# Substitutions in a nanobody against a luciferase-like monooxygenase

The target is a luciferase-like monooxygenase from Actinomycetota, possibly a single domain of it: MDFGLVLQTDPPASSVVGLMRRAERNGFRYGWTFDSAVLWQEPFVIYSQILEHTEHLVVGPMVTNPGTRTWEVTASTFATLNDMFGNRTVCGIGRGDSAMRVAGRAPNTLARLGEAIDVIRDLAEGREATVDGKALRIPWIKDGKLPVWMAAYDSAA

The starting nanobody is: QVQLVESGGGLVQPGGSLRLSCAASGFTLFRFSRLAMGWFRQAPGQGLEAVAAISSDGGSTYYADSVKGRFTISRDNSKNTLYLQMNSLRAEDTAVYYCAAFWYLPSTNVVLGLYWGQGTLVTVSS

This is the structural model for those sequences.
Amino acid sequence: MDFGLVLQTDPPASSVVGLMRRAERNGFRYGWTFDSAVLWQEPFVIYSQILEHTEHLVVGPMVTNPGTRTWEVTASTFATLNDMFGNRTVCGIGRGDSAMRVAGRAPNTLARLGEAIDVIRDLAEGREATVDGKALRIPWIKDGKLPVWMAAYDSAA
Amino acid sequence: QVQLVESGGGLVQPGGSLRLSCAASGFTLFRFSRLAMGWFRQAPGQGLEAVAAISSDGGSTYYADSVKGRFTISRDNSKNTLYLQMNSLRAEDTAVYYCAAFWYLPSTNVVLGLYWGQGTLVTVSS
């Protein structure tokens, strides 16, 4: 059984990084944040700081969504972090109802969520993916790996 | 801000009993009645151990093998309170006990701690 914590990216960012470092020292495997860039600070910027100041912690959103960023931007962001820090990211993804509502946008469908998962994982791992009928590939990825977890929205254990 | 505050720890002799309480307040993002709750412990120089957990509606419980039959977890959603009844205490139960609100991911066997208490010390010694 592995343990993780989920944080809001409330300023100051140094406090978030400090808590993640403490979690690692206490045997936590995962450090997640919410992804709501209007309510809190932009999380992927914070992940670069967390990964720089930790050695083994695996970090990522719990959850991001397919609607607030293009899928190739999401994939490239994860791929960049993984190249910089040694495959220490995980993509927790869901429909993003709260984040989409804060941005004033309609929620994602389950079908669009499934498509986004496949595209993001394939691109971030260096494979070709089709986005809106066009083949894309991130050409600089060598050994990228990106676990993608579809989070259940049920709060019960 | 969400706060989880543990109480009921202390010094007890082997074979004794304690009841821990965890009072929860300040929920704005997630309601207490929508969260799984649990007790986790850490002995000096040891890693964190899951002791007991209870589903948001109280319908499902988990116990570590080391505490089964001795400890009972319960919750009162009307009072936003989690309990741990600890009976037949042993020296190896000595630890700081933490209350946590969490999500659990069964497919990966990962506990996602959303909120953590400050801890209450339980010492079992003659």
């Amino acid at each position: 059984m592995d343990f993780g914590l989920v944080l809001q990216t409330d300023p100051p960012a140094s406090s978030v990084v400090g808590l993640m470092r403490r979690a690692e020292r206490n045997g936590f495997r995962y450090g997640w944040t919410f992804d709501s860039a209007v309510l809190w600070q932009e999380p992927f910027v914070i992940y670069s700081q967390i990964l720089e100041h930790t050695e083994h912690l695996v970090v990522g959103p719990m959850v991001t969504n397919p609607g607030t960023r293009t899928w190739e931007v999401t994939a490239s962001t994860f791929a960049t972090l993984n190249d910089m820090f040694g495959n220490r990211t995980v993509c927790g993804i869901g429909r993003g109802d709260s984040a989409m509502r804060v941005a004033g946008r309609a929620p994602n469908t389950l079908a669009r969520l499934g498509e986004a998962i496949d595209v993001i994982r394939d691109l971030a791992e260096g494979r070709e993916a089709t986005v809106d009928g066009k083949a894309l590939r991130i050409p600089w990825i060598k050994d990228g790996k990106l676990p993608v977890w579809m989070a259940a929205y049920d709060s019960a254990a | 801000q969400v706060q989880l505050v543990e109480s009921g720890g202390g010094l007890v002799q082997p074979g004794g009993s304690l009841r821990l309480s965890c009072a929860a307040s300040g929920f704005t993002l997630f309601r207490f009645s929508r969260l799984a709750m649990g007790w986790f412990r850490q002995a000096p120089g040891q890693g964190l151990e899951a002791v007991a957990a209870i589903s948001s509606d109280g319908g499902s419980t988990y116990y570590a093998d080391s505490v089964k039959g001795r400890f009972t977890i319960s919750r009162d959603n009307s009072k936003n309170t989690l309990y741990l009844q600890m009976n037949s205490l042993r020296a190896e139960d000595t630890a700081v006990y933490y209350c946590a609100a969490f999500w659990y991911l069964p497919s990966t066997n990962v506990v996602l701690g959303l909120y953590w208490g400050q801890g209450t010390l339980v010492t079992v010694s003659s």

The site centres on the target's N-terminal strand. Nanobody CDR3 residues N109, V111 and G113 run alongside it, making backbone hydrogen bonds with target D2, G4 and V6. Around this pairing lies a largely hydrophobic target surface that includes F3, F28, W32, F34, M62 and W149.

Numbering is sequential along each chain and follows no antibody scheme. All structures and outcomes here are computed, with nothing measured in an assay. Each trial modifies the parent, the best design so far, and only substitutions from a better-ranking variant carry forward.

## 1. R34T and V111W

In the nanobody, R34 grazes target A156, while V111 rests against target M1 and F3 and pairs with D2 and G4. The variant ranks far worse, and no reliable binding pose emerges. Tryptophan may be too bulky for the paired strand, though R34T could also contribute.

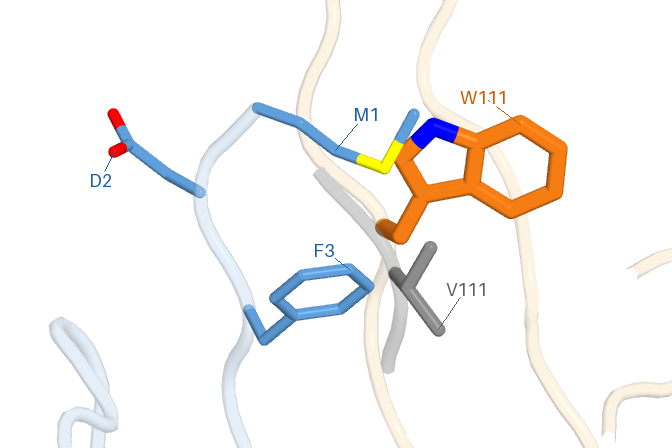
V111W beside target M1, D2 and F3, with the old side chain gray, the new one orange and target residues blue. Each close-up shows one of several predicted models, with close polar atoms joined by dashes; the discussion ignores those that don't recur across predictions.

## 2. L112P and G113I

L112 lies against target V6, W32 and M62, and G113 pairs with G4 and V6. This combination ranks better and becomes the parent.

The pose shifts: P112 touches only W32, and I113 keeps the backbone bonds. Nanobody Y104 gains a backbone bond to target A152, and L105 reaches target M62. Replacing a flexible glycine with strand-favoring isoleucine may steady the pairing, but neither substitution is tested alone.

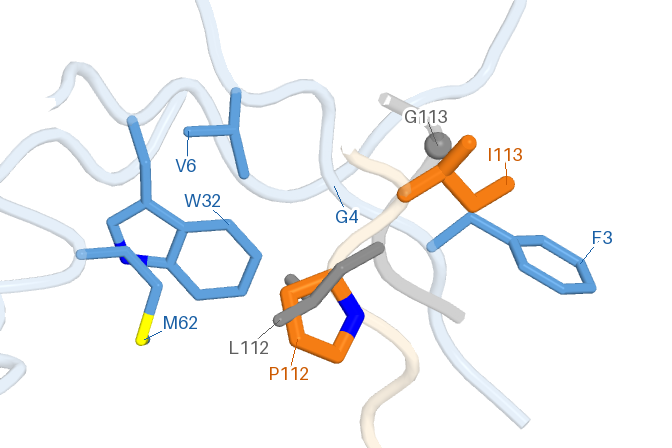
L112P and G113I near target G4, V6, W32 and M62.

## 3. F30Y and W103F

Nanobody F30 and W103 both contact target F34 and Y153, with W103 also reaching M62 and V63. The ranking is essentially unchanged. Y30 adds target D154 and S155, nanobody R34 forms a salt bridge with D154, and F103 loses V63. These gains and losses may cancel, or each may matter little.

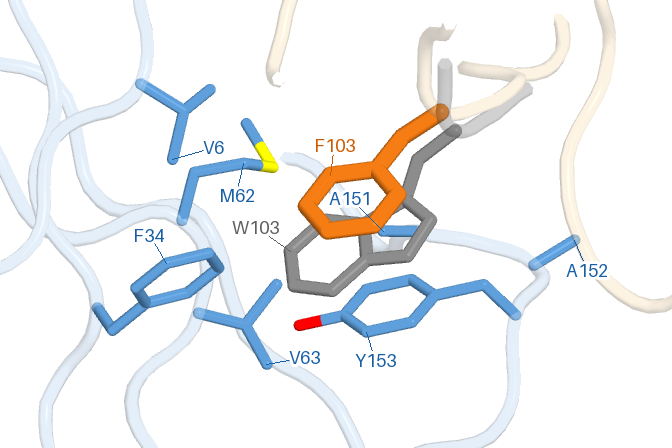
W103F among target F34, M62, V63 and Y153.

## 4. Y104E

Y104 makes a backbone hydrogen bond with target A152. With glutamate there, the design ranks about the same. E104 has no persistent target contact, while the nanobody framework gains contacts with target N26 and F28. The A152 bond appears dispensable.

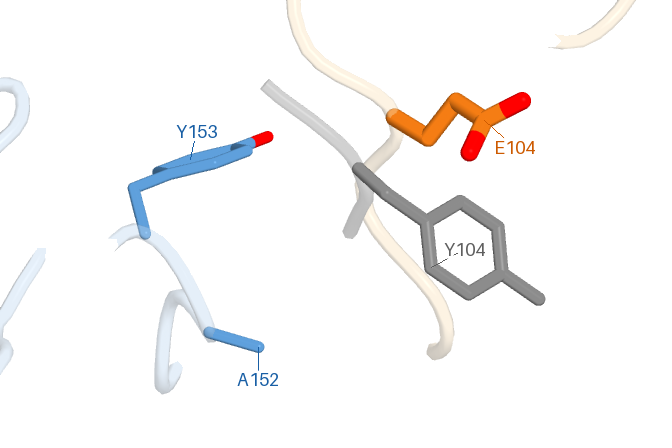
Y104E beside target A152 and Y153.

## 5. I113L

I113 pairs with target G4 and V6 through its backbone. Leucine ranks level with the parent. It keeps those bonds and touches target F28, while nanobody W116 reaches target L5. Either aliphatic side chain seems to suit this position.

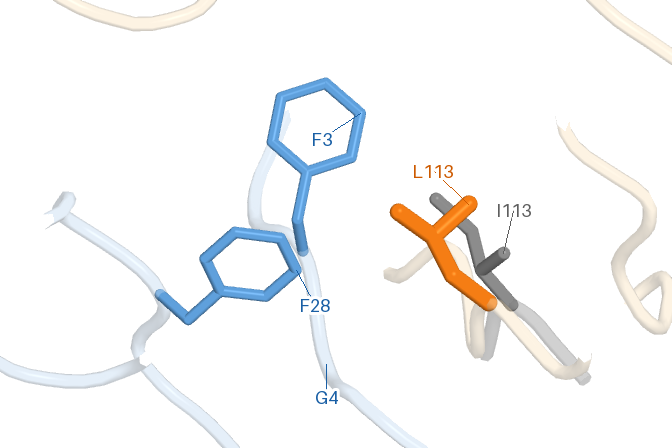
I113L near target F3, G4 and F28.

## 6. S56A

S56, in CDR2, sits against target D154 and hydrogen-bonds to it. The substitution makes no clear difference to the ranking. A56 loses these interactions and only brushes target S155. Such polar contacts may gain little over bonding to water.

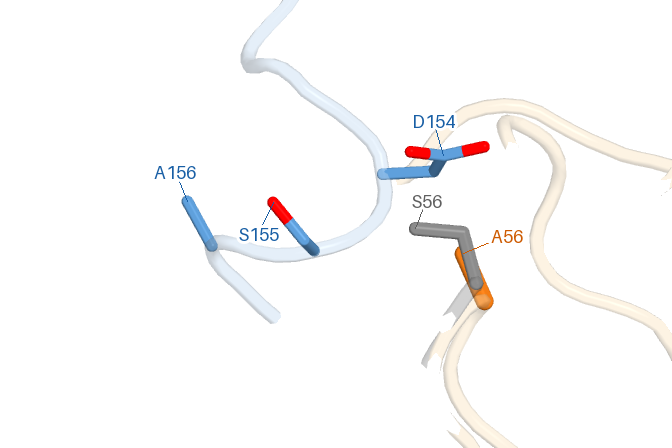
S56A beside target D154, S155 and A156.

## 7. N109W and P112M

N109 pairs with target D2, and P112 leans on target W32. Again the variant ranks about the same. W109 preserves the backbone bond, which may explain why so different a side chain is tolerated. M112 contacts target M62, while nanobody W103 and L105 lose it, suggesting an even exchange.

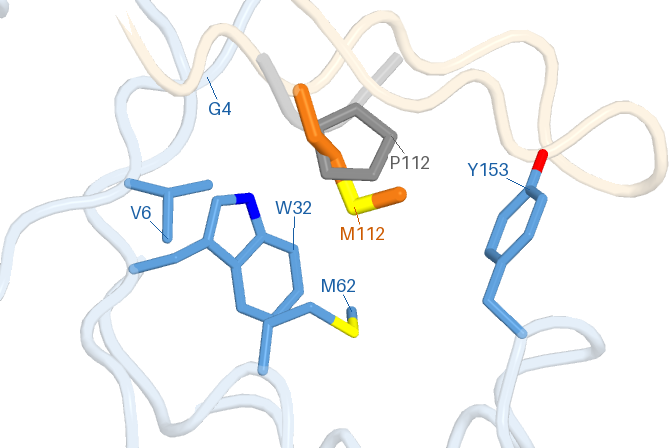
P112M among target V6, W32 and M62.

## 8. L105M and P112S

L105 contacts target M62, W149 and A151, while P112 rests on W32. Together the substitutions rank far better, giving a new parent.

M105 retains M62 and W149, and S112 hydrogen-bonds to W32. Nearby, nanobody V110 regains target D2 and I113 meets target F28. Serine offers a small polar partner for the indole NH and lifts proline's backbone constraint, while flexible methionine may fit its hydrophobic neighbors more easily. Their separate contributions are unknown.

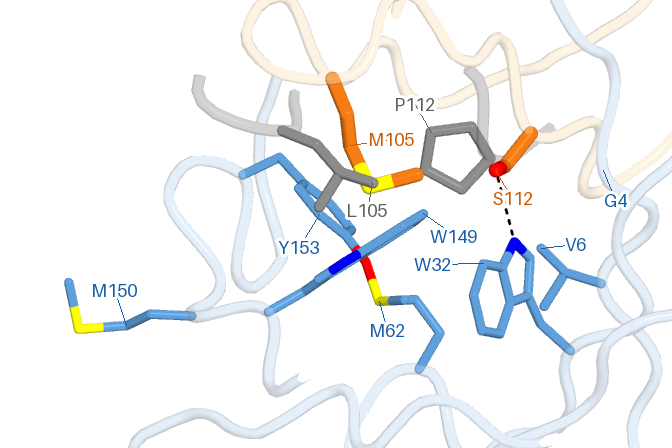
L105M and P112S near target W32, M62 and W149.

## 9. F30G and S112D

F30 touches target F34, and S112 bonds to target W32. The pair ranks worse. G30 has no lasting contact, and neighboring L29 loses target W40. D112 hydrogen-bonds to target W32 and Y153, but placing a charge in hydrophobic surroundings may cost more than those bonds return. Lost CDR1 packing could also explain the decline.

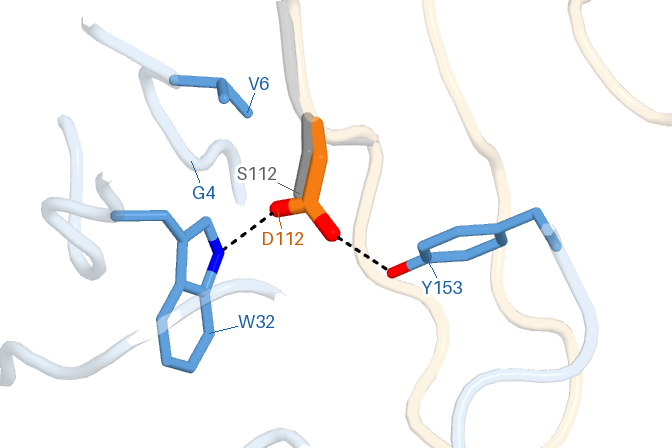
S112D among target V6, W32 and Y153.

## 10. A36K

A36, in CDR1, makes no consistent contact with the target. Lysine ranks better and is carried forward. K36 only skims target A157, so the contacts do not explain the gain. Longer-range attraction to target D154 is possible, though no salt bridge appears.

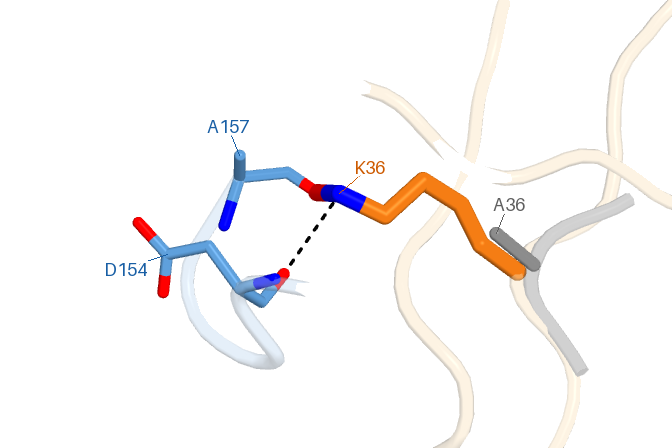
A36K near target D154 and A157.

## 11. F30R and I113M

F30 lies against target F34, while I113 touches F28 and pairs with G4 and V6. The result is on a par with the parent. R30 finds no stable partner, whereas M113 keeps isoleucine's contacts and adds target F3. Either the aromatic ring at nanobody position 30 is dispensable or gains elsewhere offset its loss.

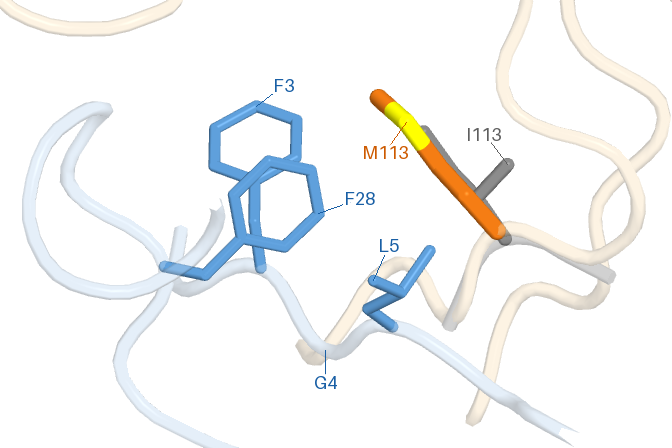
I113M beside target F3, G4, L5 and F28.

## 12. W103L

W103 spans target V6, F34, M62 and Y153. Leucine leaves the ranking about where it was. L103 retains only M62 and Y153, but nanobody L114 now touches F34 and F30 reaches Y153. Neighbors may compensate for the smaller hydrophobic side chain.

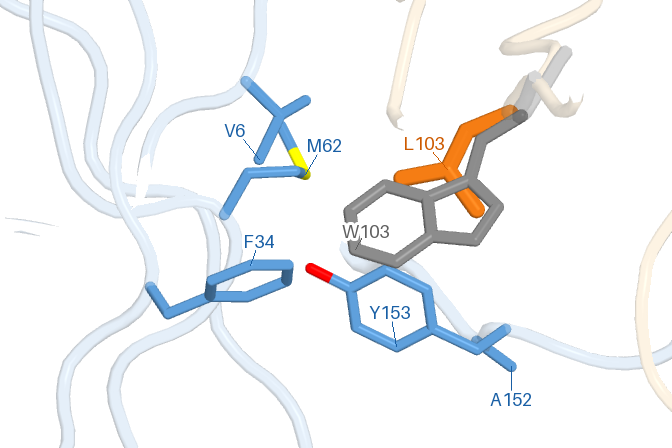
W103L among target V6, F34, M62 and Y153.

## 13. T108F and S112Y

T108 contacts target W149, and S112 bonds to W32. This variant ranks far worse.

F108 still meets W149. Y112 lies against target V6, W32 and M62 and bonds to the M62 backbone, but the W32 hydrogen bond disappears, and nanobody W103 loses V6, F34 and M62. Tyrosine probably crowds W103 out, although a cost from T108F cannot be excluded.

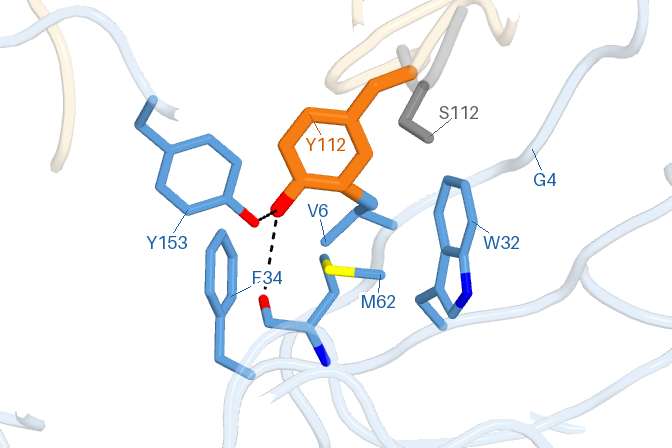
S112Y among target V6, W32, F34 and M62.

## 14. V111H and I113M

Both residues pair with the target strand, with V111 touching target M1 and F3 and I113 touching F28. The combination ranks far worse.

The backbone bonds survive and M113 adds target L5, yet the pose shifts, separating nanobody L29, L48 and W103 from target W40, F3 and V6, respectively. Since I113M is tolerated in trial 11, the larger, more polar histidine is the likelier cause.

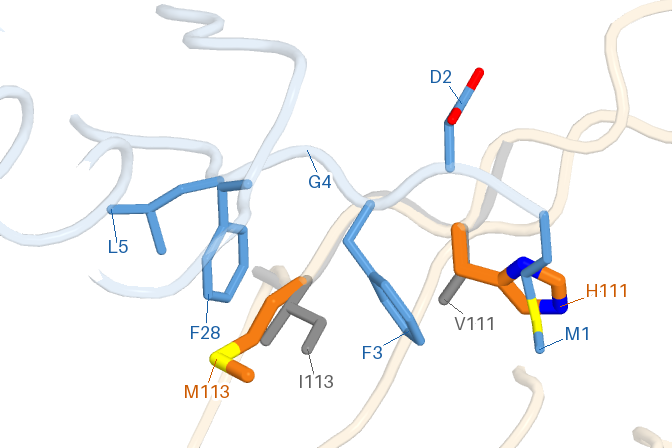
V111H and I113M near target M1, F3, L5 and F28.

## 15. F30E and S112I

In the parent, F30 meets target F34 and S112 bonds to W32. The ranking comes out far worse.

E30 makes no sustained contact, and I112 touches target W32 and M62 without the hydrogen bond. As the pose moves, nanobody L29 loses target W40, and W103 loses target V6 and F34. A branched side chain at 112 may disturb W103, though the new CDR1 charge could share the blame.

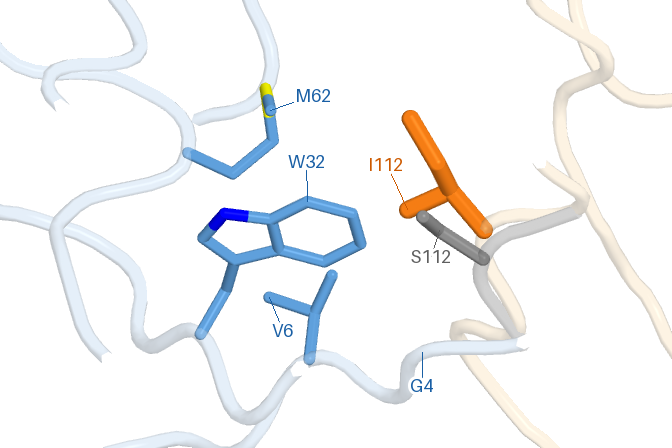
S112I among target V6, W32 and M62.

## What the predictions favor

The best design is that of trial 10, which ranks far better than the start and has a confidently predicted interface. Relative to the start, it carries A36K, L105M, L112S and G113I: QVQLVESGGGLVQPGGSLRLSCAASGFTLFRFSRLKMGWFRQAPGQGLEAVAAISSDGGSTYYADSVKGRFTISRDNSKNTLYLQMNSLRAEDTAVYYCAAFWYMPSTNVVSILYWGQGTLVTVSS

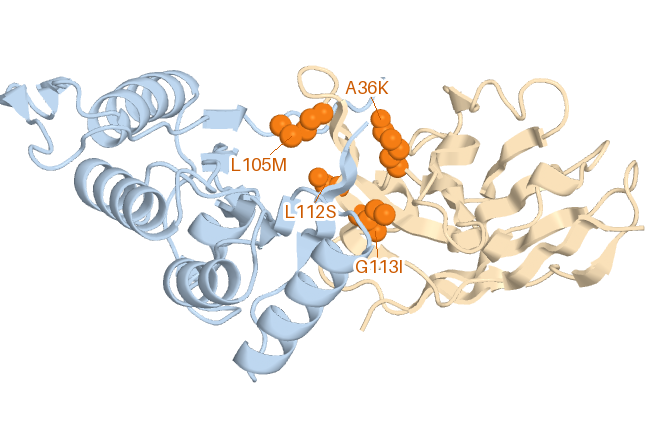
The final complex, with the target pale blue, the nanobody pale orange and side chains that differ from the start as orange spheres.

The predictions favor a CDR3 strand whose residues 109, 111 and 113 pair with target D2, G4 and V6. Along it, they prefer a compact valine at 111, a small serine at 112 that bonds to target W32, and an aliphatic residue or methionine at 113 near target F28.

Hydrophobic contacts surround the strand. Nanobody W103 and M105 cover target M62, with leucine tolerated at 103, while M105, T108 and V110 meet target W149. Framework F40 and L48 cover target F3, and CDR1 L29 and F30 cover target F34. Lysine is favored over alanine at nanobody position 36, whereas Y104 and S56 appear replaceable.

The features to avoid are bulky or polar rings at 111, large or charged replacements for S112, and possibly glycine or glutamate at 30. Each of these warnings is inferred from paired substitutions, so the blame for any single residue remains uncertain.